Nanobody design against chemotaxis protein CheW from Sphingomonadales

Target sequence (possibly one domain of the protein): MNRQVLLVQLAGQRVAFPAIDVDSVVDLETIMPVPGVPPHILGLSTLRSRAVTVIDCAQLLGRERGRLHESRRAAVCAVGGHDYALLVDAVEDVCVTVTQPSPIPGGAGAHWSEISAGLVETKAGSAMLVDPKAFVSVPGEDPAGEFH

Starting nanobody, numbered sequentially along the chain: QVQLVESGGGSVQAGGSLRLSCAASGRTSDIVLMAWFRQAPGKERENVAVIVSDDPRTYYAESVKGRFTISRDNAKNTVYLQMNSLKPEDTAVYYCAALVPLGYRGGIDYPKPYWGQGTQVTVSS

Predicted complex (target, then binder):
């Protein structure tokens, strides 16, 4: 079984996003903070003249907010009619998996167990297969645009 | 390339209401979002409300949630801030802002904020 994936570094792990679920990889230079949002929402930016919501994926995985983040690299996905930029620590490569997902060994931690479909092998080594949409809840249809 | 003009400021007693307007002109089709900021004397400018141009998303600072409503009239290229139940701590200069991409370079937008000149809101006890 071969699946094309985007390999990224995220919160100390190699992560594989299925390439079909990633619209693009971008560098974000400007993020406009917005008020009244959860801490993992860094703010809004623009992509092709449309708003994109910037997600700090490492914070959702337990990294403390407020660390100076040197990378502005993001994987873009669309959920519920909105674009999301999933901020990662680094982008490695696009490659093809060579195995089906296998169970993650015990001790991976609650955050990873909840979001990963398992370990896959690639030419670059093992990676945690993650649906990028797992970092995004579909926003409710709240006219105020609140996220909680 | 984008000009923003605020209006509707003034003085009001606590508990009252005001409606601010921000008229945008120039290349308004490039605006991705608009926002209201405020700056009280001796304080840093704070973002109080944001509205996204192409979808129903709005965002509010906790201090104004439930009292302020941001809205837009696309035919007039105008954004409004309806401010109800005003308090003395809402006294500030209110600024309109618009986020506009400068262009595409390698598939990346480089957004640039534009600012209006501000309108004073004073809420007396």
């Amino acid at each position: 079984m071969n699946r094309q994936v985007l390999l990224v570094q995220l919160a100390g792990q190699r992560v594989a996003f299925p390439a079909i679920d990633v619209d693009s990889v971008v560098d974000l230079e400007t993020i406009m903070p917005v008020p009244g949002v959860p801490p993992h929402i860094l703010g809004l930016s623009t992509l092709r003249s449309r708003a994109v919501t910037v997600i700090d994926c490492a914070q959702l995985l337990g990294r403390e907010r407020g660390r100076l983040h040197e990378s502005r690299r993001a994987a873009v996905c669309a959920v519920g009619g909105h674009d999301y930029a999933l901020l990662v620590d680094a982008v490695e490569d696009v490659c093809v998996t060579v195995t089906q997902p296998s169970p993650i060994p015990g001790g991976a931690g609650a955050h990873w167990s909840e979001i990963s479909a398992g370990l896959v092998e690639t030419k670059a080594g093992s990676a945690m297969l993650v649906d990028p949409k797992a970092f995004v809840s579909v926003p409710g249809e709240d006219p105020a645009g609140e996220f909680h | 390339q984008v000009q923003l003009v605020e209006s509707g400021g003034g003085s009001v007693q606590a508990g009252g209401s005001l409606r601010l307007s921000c008229a945008a002109s120039g290349r308004t089709s490039d605006i991705v979002l608009m926002a209201w900021f405020r700056q009280a004397p001796g304080k840093e400018r704070e973002n109080v409300a944001v509205i996204v141009s192409d979808d129903p998303r709005t965002y509010y600072a906790e201090s104004v949630k439930g009292r302020f409503t941001i809205s837009r009239d696309n035919a007039k290229n105008t954004v409004y801030l309806q401010m109800n139940s005003l308090k003395p701590e809402d006294t500030a200069v209110y600024y309109c802002a618009a986020l506009v991409p400068l262009g595409y370079r390698g598939g990346i937008d480089y957004p640039k904020p534009y600012w209006g000149q501000g309108t004073q809101v004073t809420v007396s006890s």

None of these nanobodies has been made or assayed; all structures and binding effects are computed predictions.

Step 1. D55Y with Y59E — predicted effect: strongly unfavorable for binding. Both positions lie in the binder's CDR2. In the starting design, which serves as the baseline, Asp55 rests against the target's His82, while Tyr59 covers the target's Val34, Pro35, Val37 and Phe147. The variant has no reliable modelled pose, so its new contacts are unknown. Trading an aromatic ring for a carboxylate beside such a nonpolar patch is a plausible cause, though the added bulk at position 55 could also contribute. Neither mutation is kept.

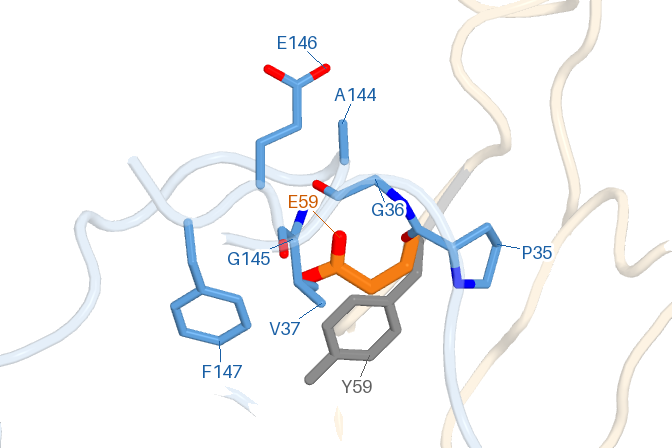
Y59E overlaid on the baseline pose near the target's Pro35, Val37 and Phe147, with the old side chain in gray, the new one in orange and target residues in blue. Throughout, dashed lines are the polar contacts of just the one model drawn; the description keeps to bonds found in a majority of the models.

Step 2. With V52P, R57Q and D109E, predicted binding comes out far weaker than for the baseline. In the baseline's CDR2, Val52 only grazes the target's Leu44 and Ala51, and Arg57 hydrogen-bonds to the target's Thr53 and leans on His82. In CDR3, Asp109 hydrogen-bonds to the target's Thr46 and to the backbone of Leu47, Arg48 and Ser49. The variant cannot be placed with confidence. Glutamate keeps the charge but may reach too far for that network, glutamine is shorter than arginine, and proline restricts the backbone. Any of these could be responsible, and the baseline stands.

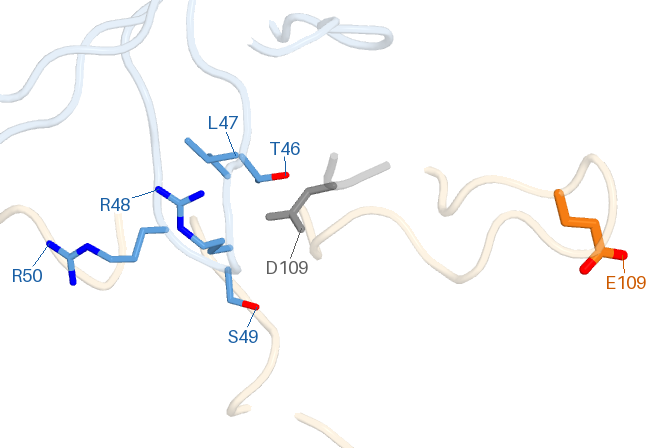
D109E superimposed on the baseline pose, beside the target's Thr46 to Arg50.

Step 3. L33G likely makes the nanobody a looser binder than the baseline. Leu33, in the binder's CDR1, packs against two hydrophobic target residues, Met32 and Leu44. With glycine there, no dependable pose emerges. Glycine removes the side chain altogether and also gives the backbone more freedom, so the loss may reflect a less ordered CDR1 as much as missing contact. Leucine stays for the next step.

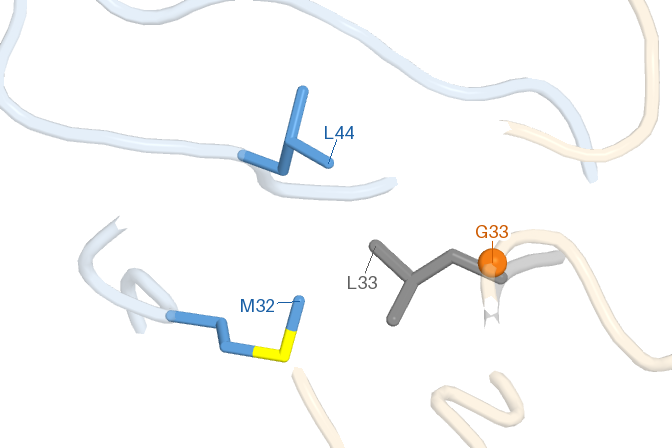
L33G with the target's Met32 and Leu44.

Step 4. Think of D109W as a large predicted downgrade to binding. This mutation changes the binder's Asp109 alone, replacing a short hydrogen-bond acceptor with the largest side chain, and the resulting complex is too uncertain to read. Tryptophan cannot reproduce aspartate's bonds to the target's Thr46 and the Leu47 to Ser49 backbone, and it probably lacks room there. The site appears to need something compact and polar. The mutation is dropped.

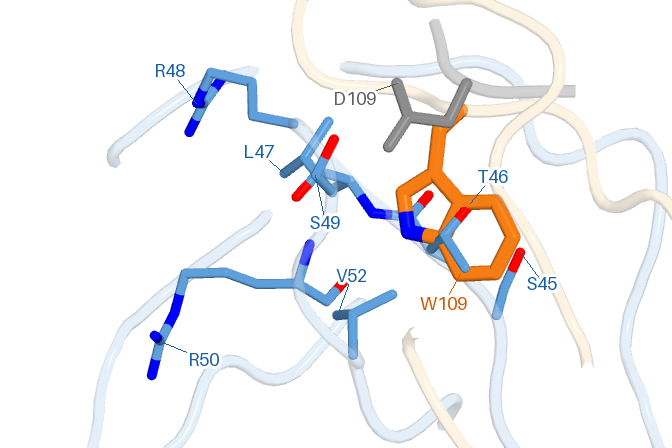
D109W laid over the baseline pose, among the target's Ser45 to Arg50 and Val52.

Step 5. P111S — predicted effect: strongly favorable for binding. In the binder's CDR3, Pro111 simply sits against the target's Thr30. Ser111 makes a backbone hydrogen bond to that residue and also touches the target's Thr46. Proline has no backbone NH and limits the shape of a loop, so releasing it may let CDR3 settle more closely against the target.

Other contacts shift too. The binder's Tyr59 gains contact with the target's Ala144, Leu99 with Ser45, and Pro101 with Thr46. The binder's Asp109 loses its packing against Thr46 and its hydrogen bond to the Leu47 backbone. The P111S variant becomes the baseline.

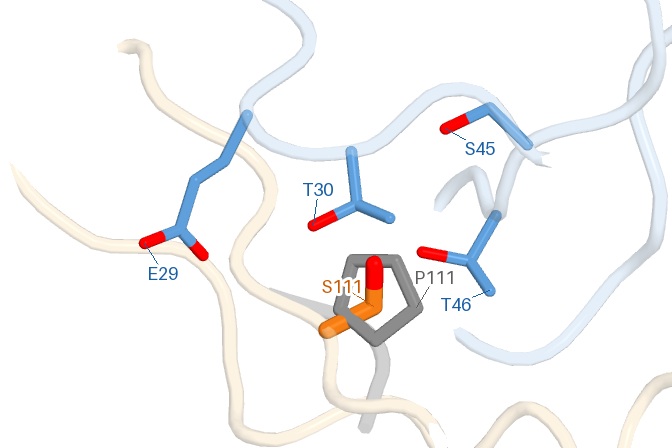
P111S next to the target's Glu29, Thr30, Ser45 and Thr46.

Step 6. With Y59V, Y104R and I108V, modelled binding comes out much weaker than for the baseline. The binder's Tyr59 now spans the target's Val34, Pro35, Val37, Leu44, Ala144 and Gly145. In CDR3, Tyr104 packs against and hydrogen-bonds to the target's Arg48, and Ile108 lies on the target's Asp27. No trustworthy pose is found for the variant. Valine is hydrophobic but probably too small to cover what Tyr59 covers, arginine at 104 would bring a positive charge up to Arg48, and position 108 loses a carbon. Their effects cannot be separated, and all three are discarded.

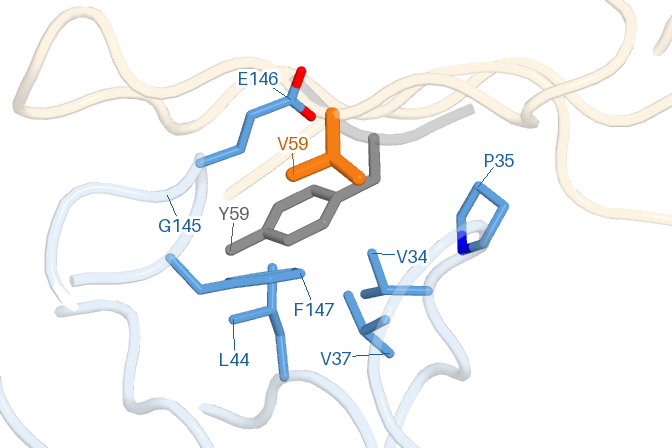
Y59V facing the target's Val34, Pro35, Val37, Leu44 and Phe147.

Step 7. V32E, D109M and Y110M together likely make the nanobody a far looser binder than the baseline. Val32, in the binder's CDR1, nestles against the target's Thr46, Ser49, Arg50 and Ala51. The binder's Asp109 now pairs backbone to backbone with the target's Asp27 and Glu29, while still hydrogen-bonding to Thr46 and the Arg48 backbone. Its neighbor Tyr110 rests on Glu29. The variant's placement is unresolved. Methionine at 109 gives up the short polar side chain, and glutamate at 32 may be costly to bury, but neither is isolated from the loss of the ring at 110. The baseline is unchanged.

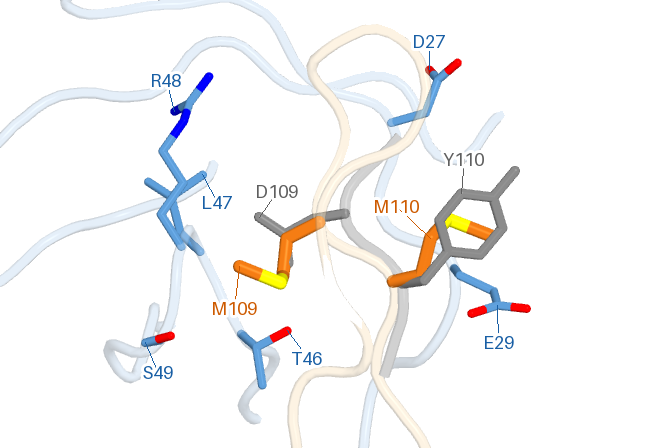
D109M and Y110M overlaid on the baseline pose, with the target's Asp27, Glu29 and Thr46 to Ser49.

Step 8. Think of G107L as a neutral mutation for predicted binding. Gly107, in the binder's CDR3, forms a backbone-to-backbone hydrogen bond with Asp27 on a target strand. Leu107 keeps that bond and adds no steady contact of its own. This position seems to contribute through its main chain, which would explain why a much larger side chain makes so little difference. Glycine is retained.

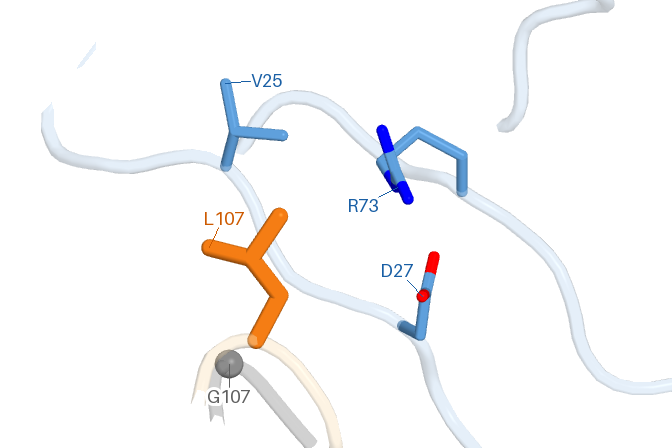
G107L near the target's Val25, Asp27 and Arg73.

Step 9. P101A with D109T — predicted effect: favorable for binding. Both are in the binder's CDR3. Ala101 touches the target's Thr46 and Ser49, as proline did. Thr109 preserves the backbone pairing with the target's Asp27 and Glu29 and a hydrogen bond to Thr46. It gives up aspartate's contacts with Leu47 and Arg48, and instead packs against Leu28 and bonds to the Thr46 backbone.

Threonine is short and polar, and its branched side chain favors an extended backbone, which may suit pairing along a target strand. The visible changes center on position 109, but the benefit could also come from removing the proline at 101. Both mutations enter the baseline.

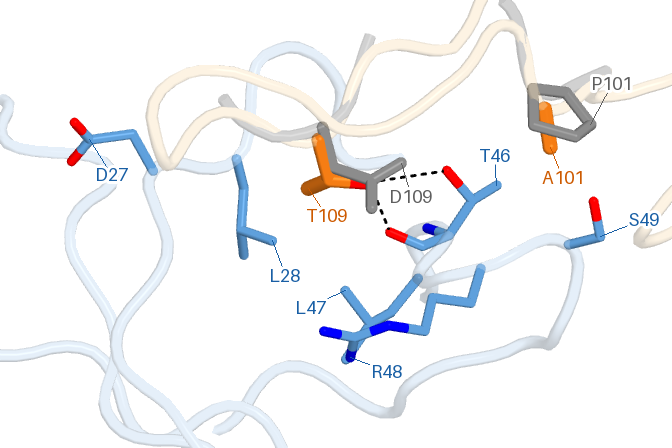
D109T and P101A with the target's Asp27, Leu28 and Thr46 to Ser49.

Step 10. With T109P and S111D, binding is predicted to come out far weaker than for the baseline. The binder's Thr109 ties CDR3 to the target's Asp27, Glu29 and Thr46, and Ser111 adds its backbone bond to Thr30. The double mutant yields no convincing pose. Proline at 109 lacks both the backbone NH and the hydroxyl, so it probably breaks this arrangement. Aspartate at 111 would also put a negative charge near the target's acidic Glu29. Either could be costly, and neither is carried forward.

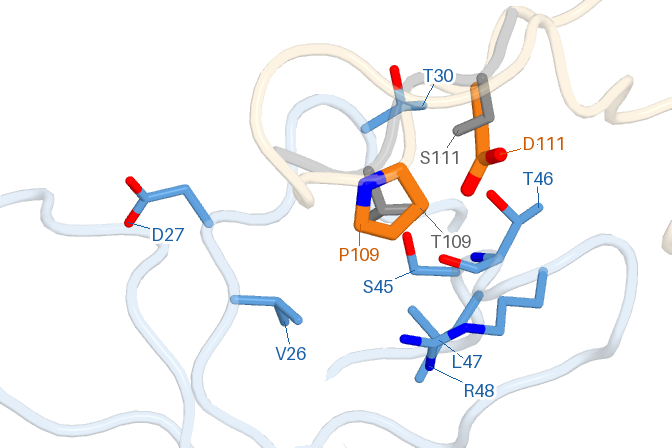
T109P and S111D superimposed on the baseline pose, near the target's Asp27, Thr30 and Ser45 to Arg48.

Step 11. A101T likely makes the nanobody a looser binder than the baseline. The binder's Thr101 meets the same target residues as Ala101, namely Thr46 and Ser49, so the contacts do not explain the loss. A branched side chain may fit less comfortably here, or its hydroxyl may go without a partner. Alanine stays.

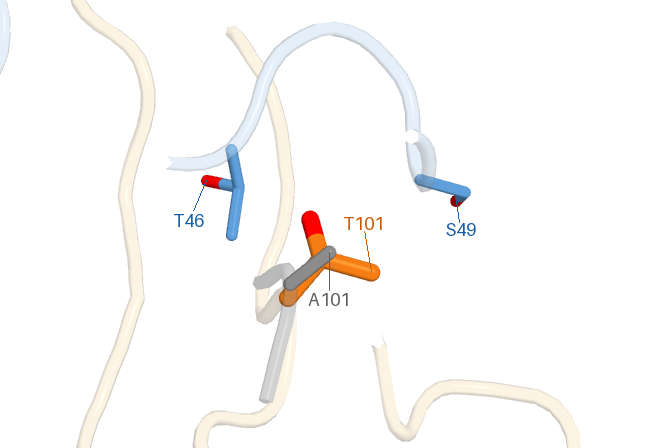
A101T beside the target's Thr46 and Ser49.

Step 12. Think of Y59R as a major downgrade to expected binding. In the baseline, the binder's Tyr59 lies across the target's Val34, Pro35, Val37, Ala144 and Gly145, and hydrogen-bonds to the Ala144 backbone. With arginine, the complex is no longer modelled with confidence. Arginine is long and can donate hydrogen bonds, but it is charged and flexible, a poor stand-in for a ring on a largely nonpolar surface. This single mutation shows that position 59 matters by itself, in keeping with the losses in steps 1 and 6. Tyr59 is kept.

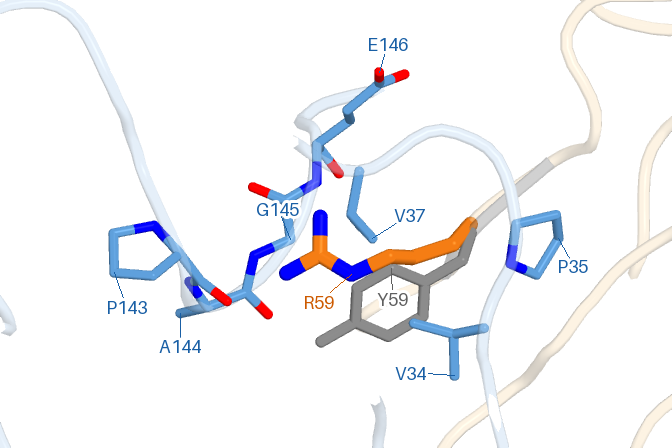
Y59R laid over the baseline pose, with the target's Val34, Pro35, Val37 and Pro143 to Glu146.

Step 13. L33K, I108L and Y110T — predicted effect: strongly unfavorable for binding. In the baseline, the binder's Leu33 contacts the target's Met32 and Leu44, Ile108 contacts Asp27, and Tyr110 contacts Glu29. The variant has no well-defined pose. Lysine at 33 would bring a charge up to two hydrophobic side chains, which makes it a reasonable suspect, and threonine at 110 may be too short to engage Glu29. The exchange at 108 is the mildest chemically. The set is not adopted.

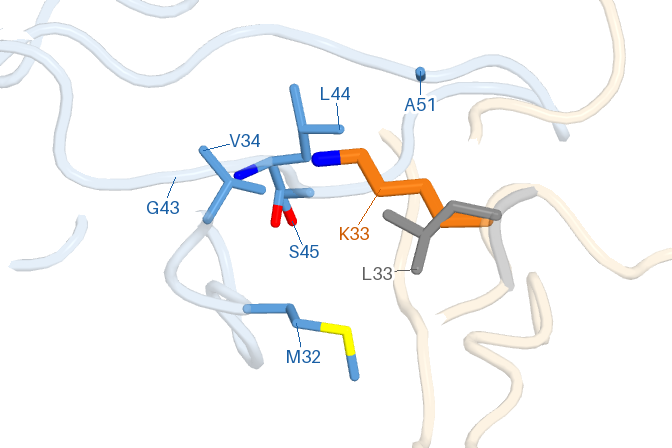
L33K overlaid on the baseline pose, among the target's Met32, Val34, Leu44 and Ala51.

Step 14. With L33A, I108L and Y110R, predicted binding comes out stronger than for the baseline. Where the binder's Tyr110 only rested on the target's Glu29, Arg110 forms a salt bridge with it and adds a backbone hydrogen bond to Thr46. Leu108 keeps the contact with the target's Asp27 and extends to Glu29. Ala33 only brushes the target's Met32 and Leu44, but other binder residues make new contacts nearby: Ala35 with Met32, Leu99 with Leu44, and Val50 with Pro35.

The salt bridge is an appealing explanation, though no mutation here is tested alone. Since I108L also appears in step 13, the gap between the two variants comes from positions 33 and 110. Alanine may be tolerated at 33 because it avoids both glycine's flexibility and lysine's charge. All three mutations join the baseline.

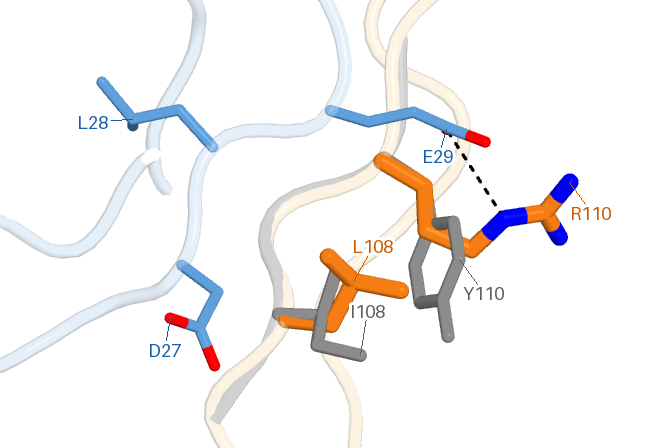
I108L and Y110R alongside the target's Asp27, Leu28 and Glu29.

Step 15. T58Q likely leaves the nanobody neither tighter nor looser than the baseline. Thr58, in the binder's CDR2, has no lasting contact with the target, and the longer Gln58 only just reaches the target's Ala144 and Gly145. Such glancing contact at the rim of the interface probably adds little. Threonine remains.

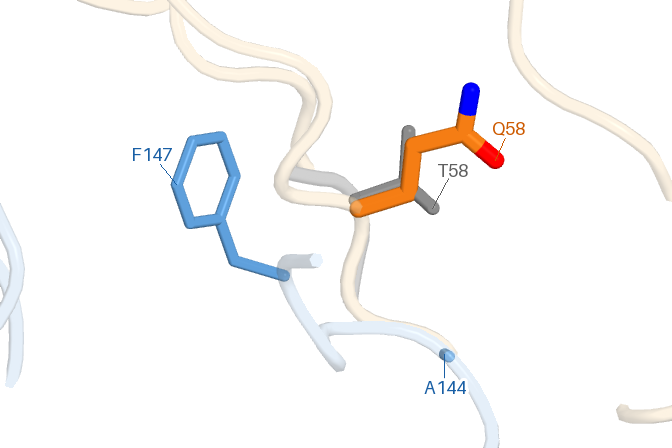
T58Q near the target's Ala144 and Phe147.

The best design overall is the one from step 14, carrying L33A, P101A, I108L, D109T, Y110R and P111S. It is predicted to bind far better than the starting nanobody, and its interface is modelled with confidence.

Final sequence: QVQLVESGGGSVQAGGSLRLSCAASGRTSDIVAMAWFRQAPGKERENVAVIVSDDPRTYYAESVKGRFTISRDNAKNTVYLQMNSLKPEDTAVYYCAALVALGYRGGLTRSKPYWGQGTQVTVSS

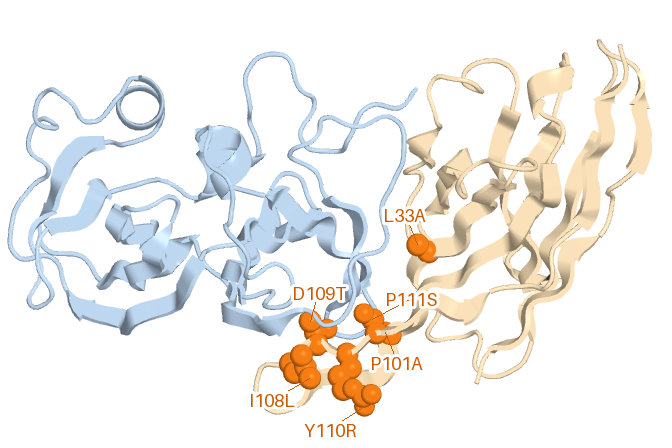
The whole final complex, with the target in pale blue, the binder in pale orange and side chains that differ from the start as orange spheres.

Against CheW, the predictions favor a CDR3 whose residues 107 to 111 run along the target's Asp27 to Thr30 and hold on through backbone hydrogen bonds. Binder position 109 is central and suits a short polar side chain, with threonine bonding to the target's Thr46 and packing against Val26 and Leu28. Every variant with glutamate, tryptophan, methionine or proline there fares much worse, though only tryptophan is tested alone. Serine at 111 is clearly preferred to proline. The best combination also has arginine at 110 opposite the target's Glu29, leucine at 108, and alanine at 101, where threonine does less well.

The predictions also favor nonpolar cover for the target's Met32 to Val37 loop and Leu44. The binder's Tyr59 lies over Val34, Pro35 and Val37, supported by Ala35, Val50 and Leu99, and charged or small replacements for it appear only in much weaker predicted binders. Binder position 33 accommodates leucine or, in the final combination, alanine; glycine and probably lysine are best avoided. The best design also retains Val32 against the target's Thr46 and Ser49 to Ala51, and hydrogen bonds from Asn47 to the target's Pro33 backbone and from Arg57 to Thr53, although none of these is tested alone. The larger side chains tried at binder positions 58 and 107 bring no predicted gain.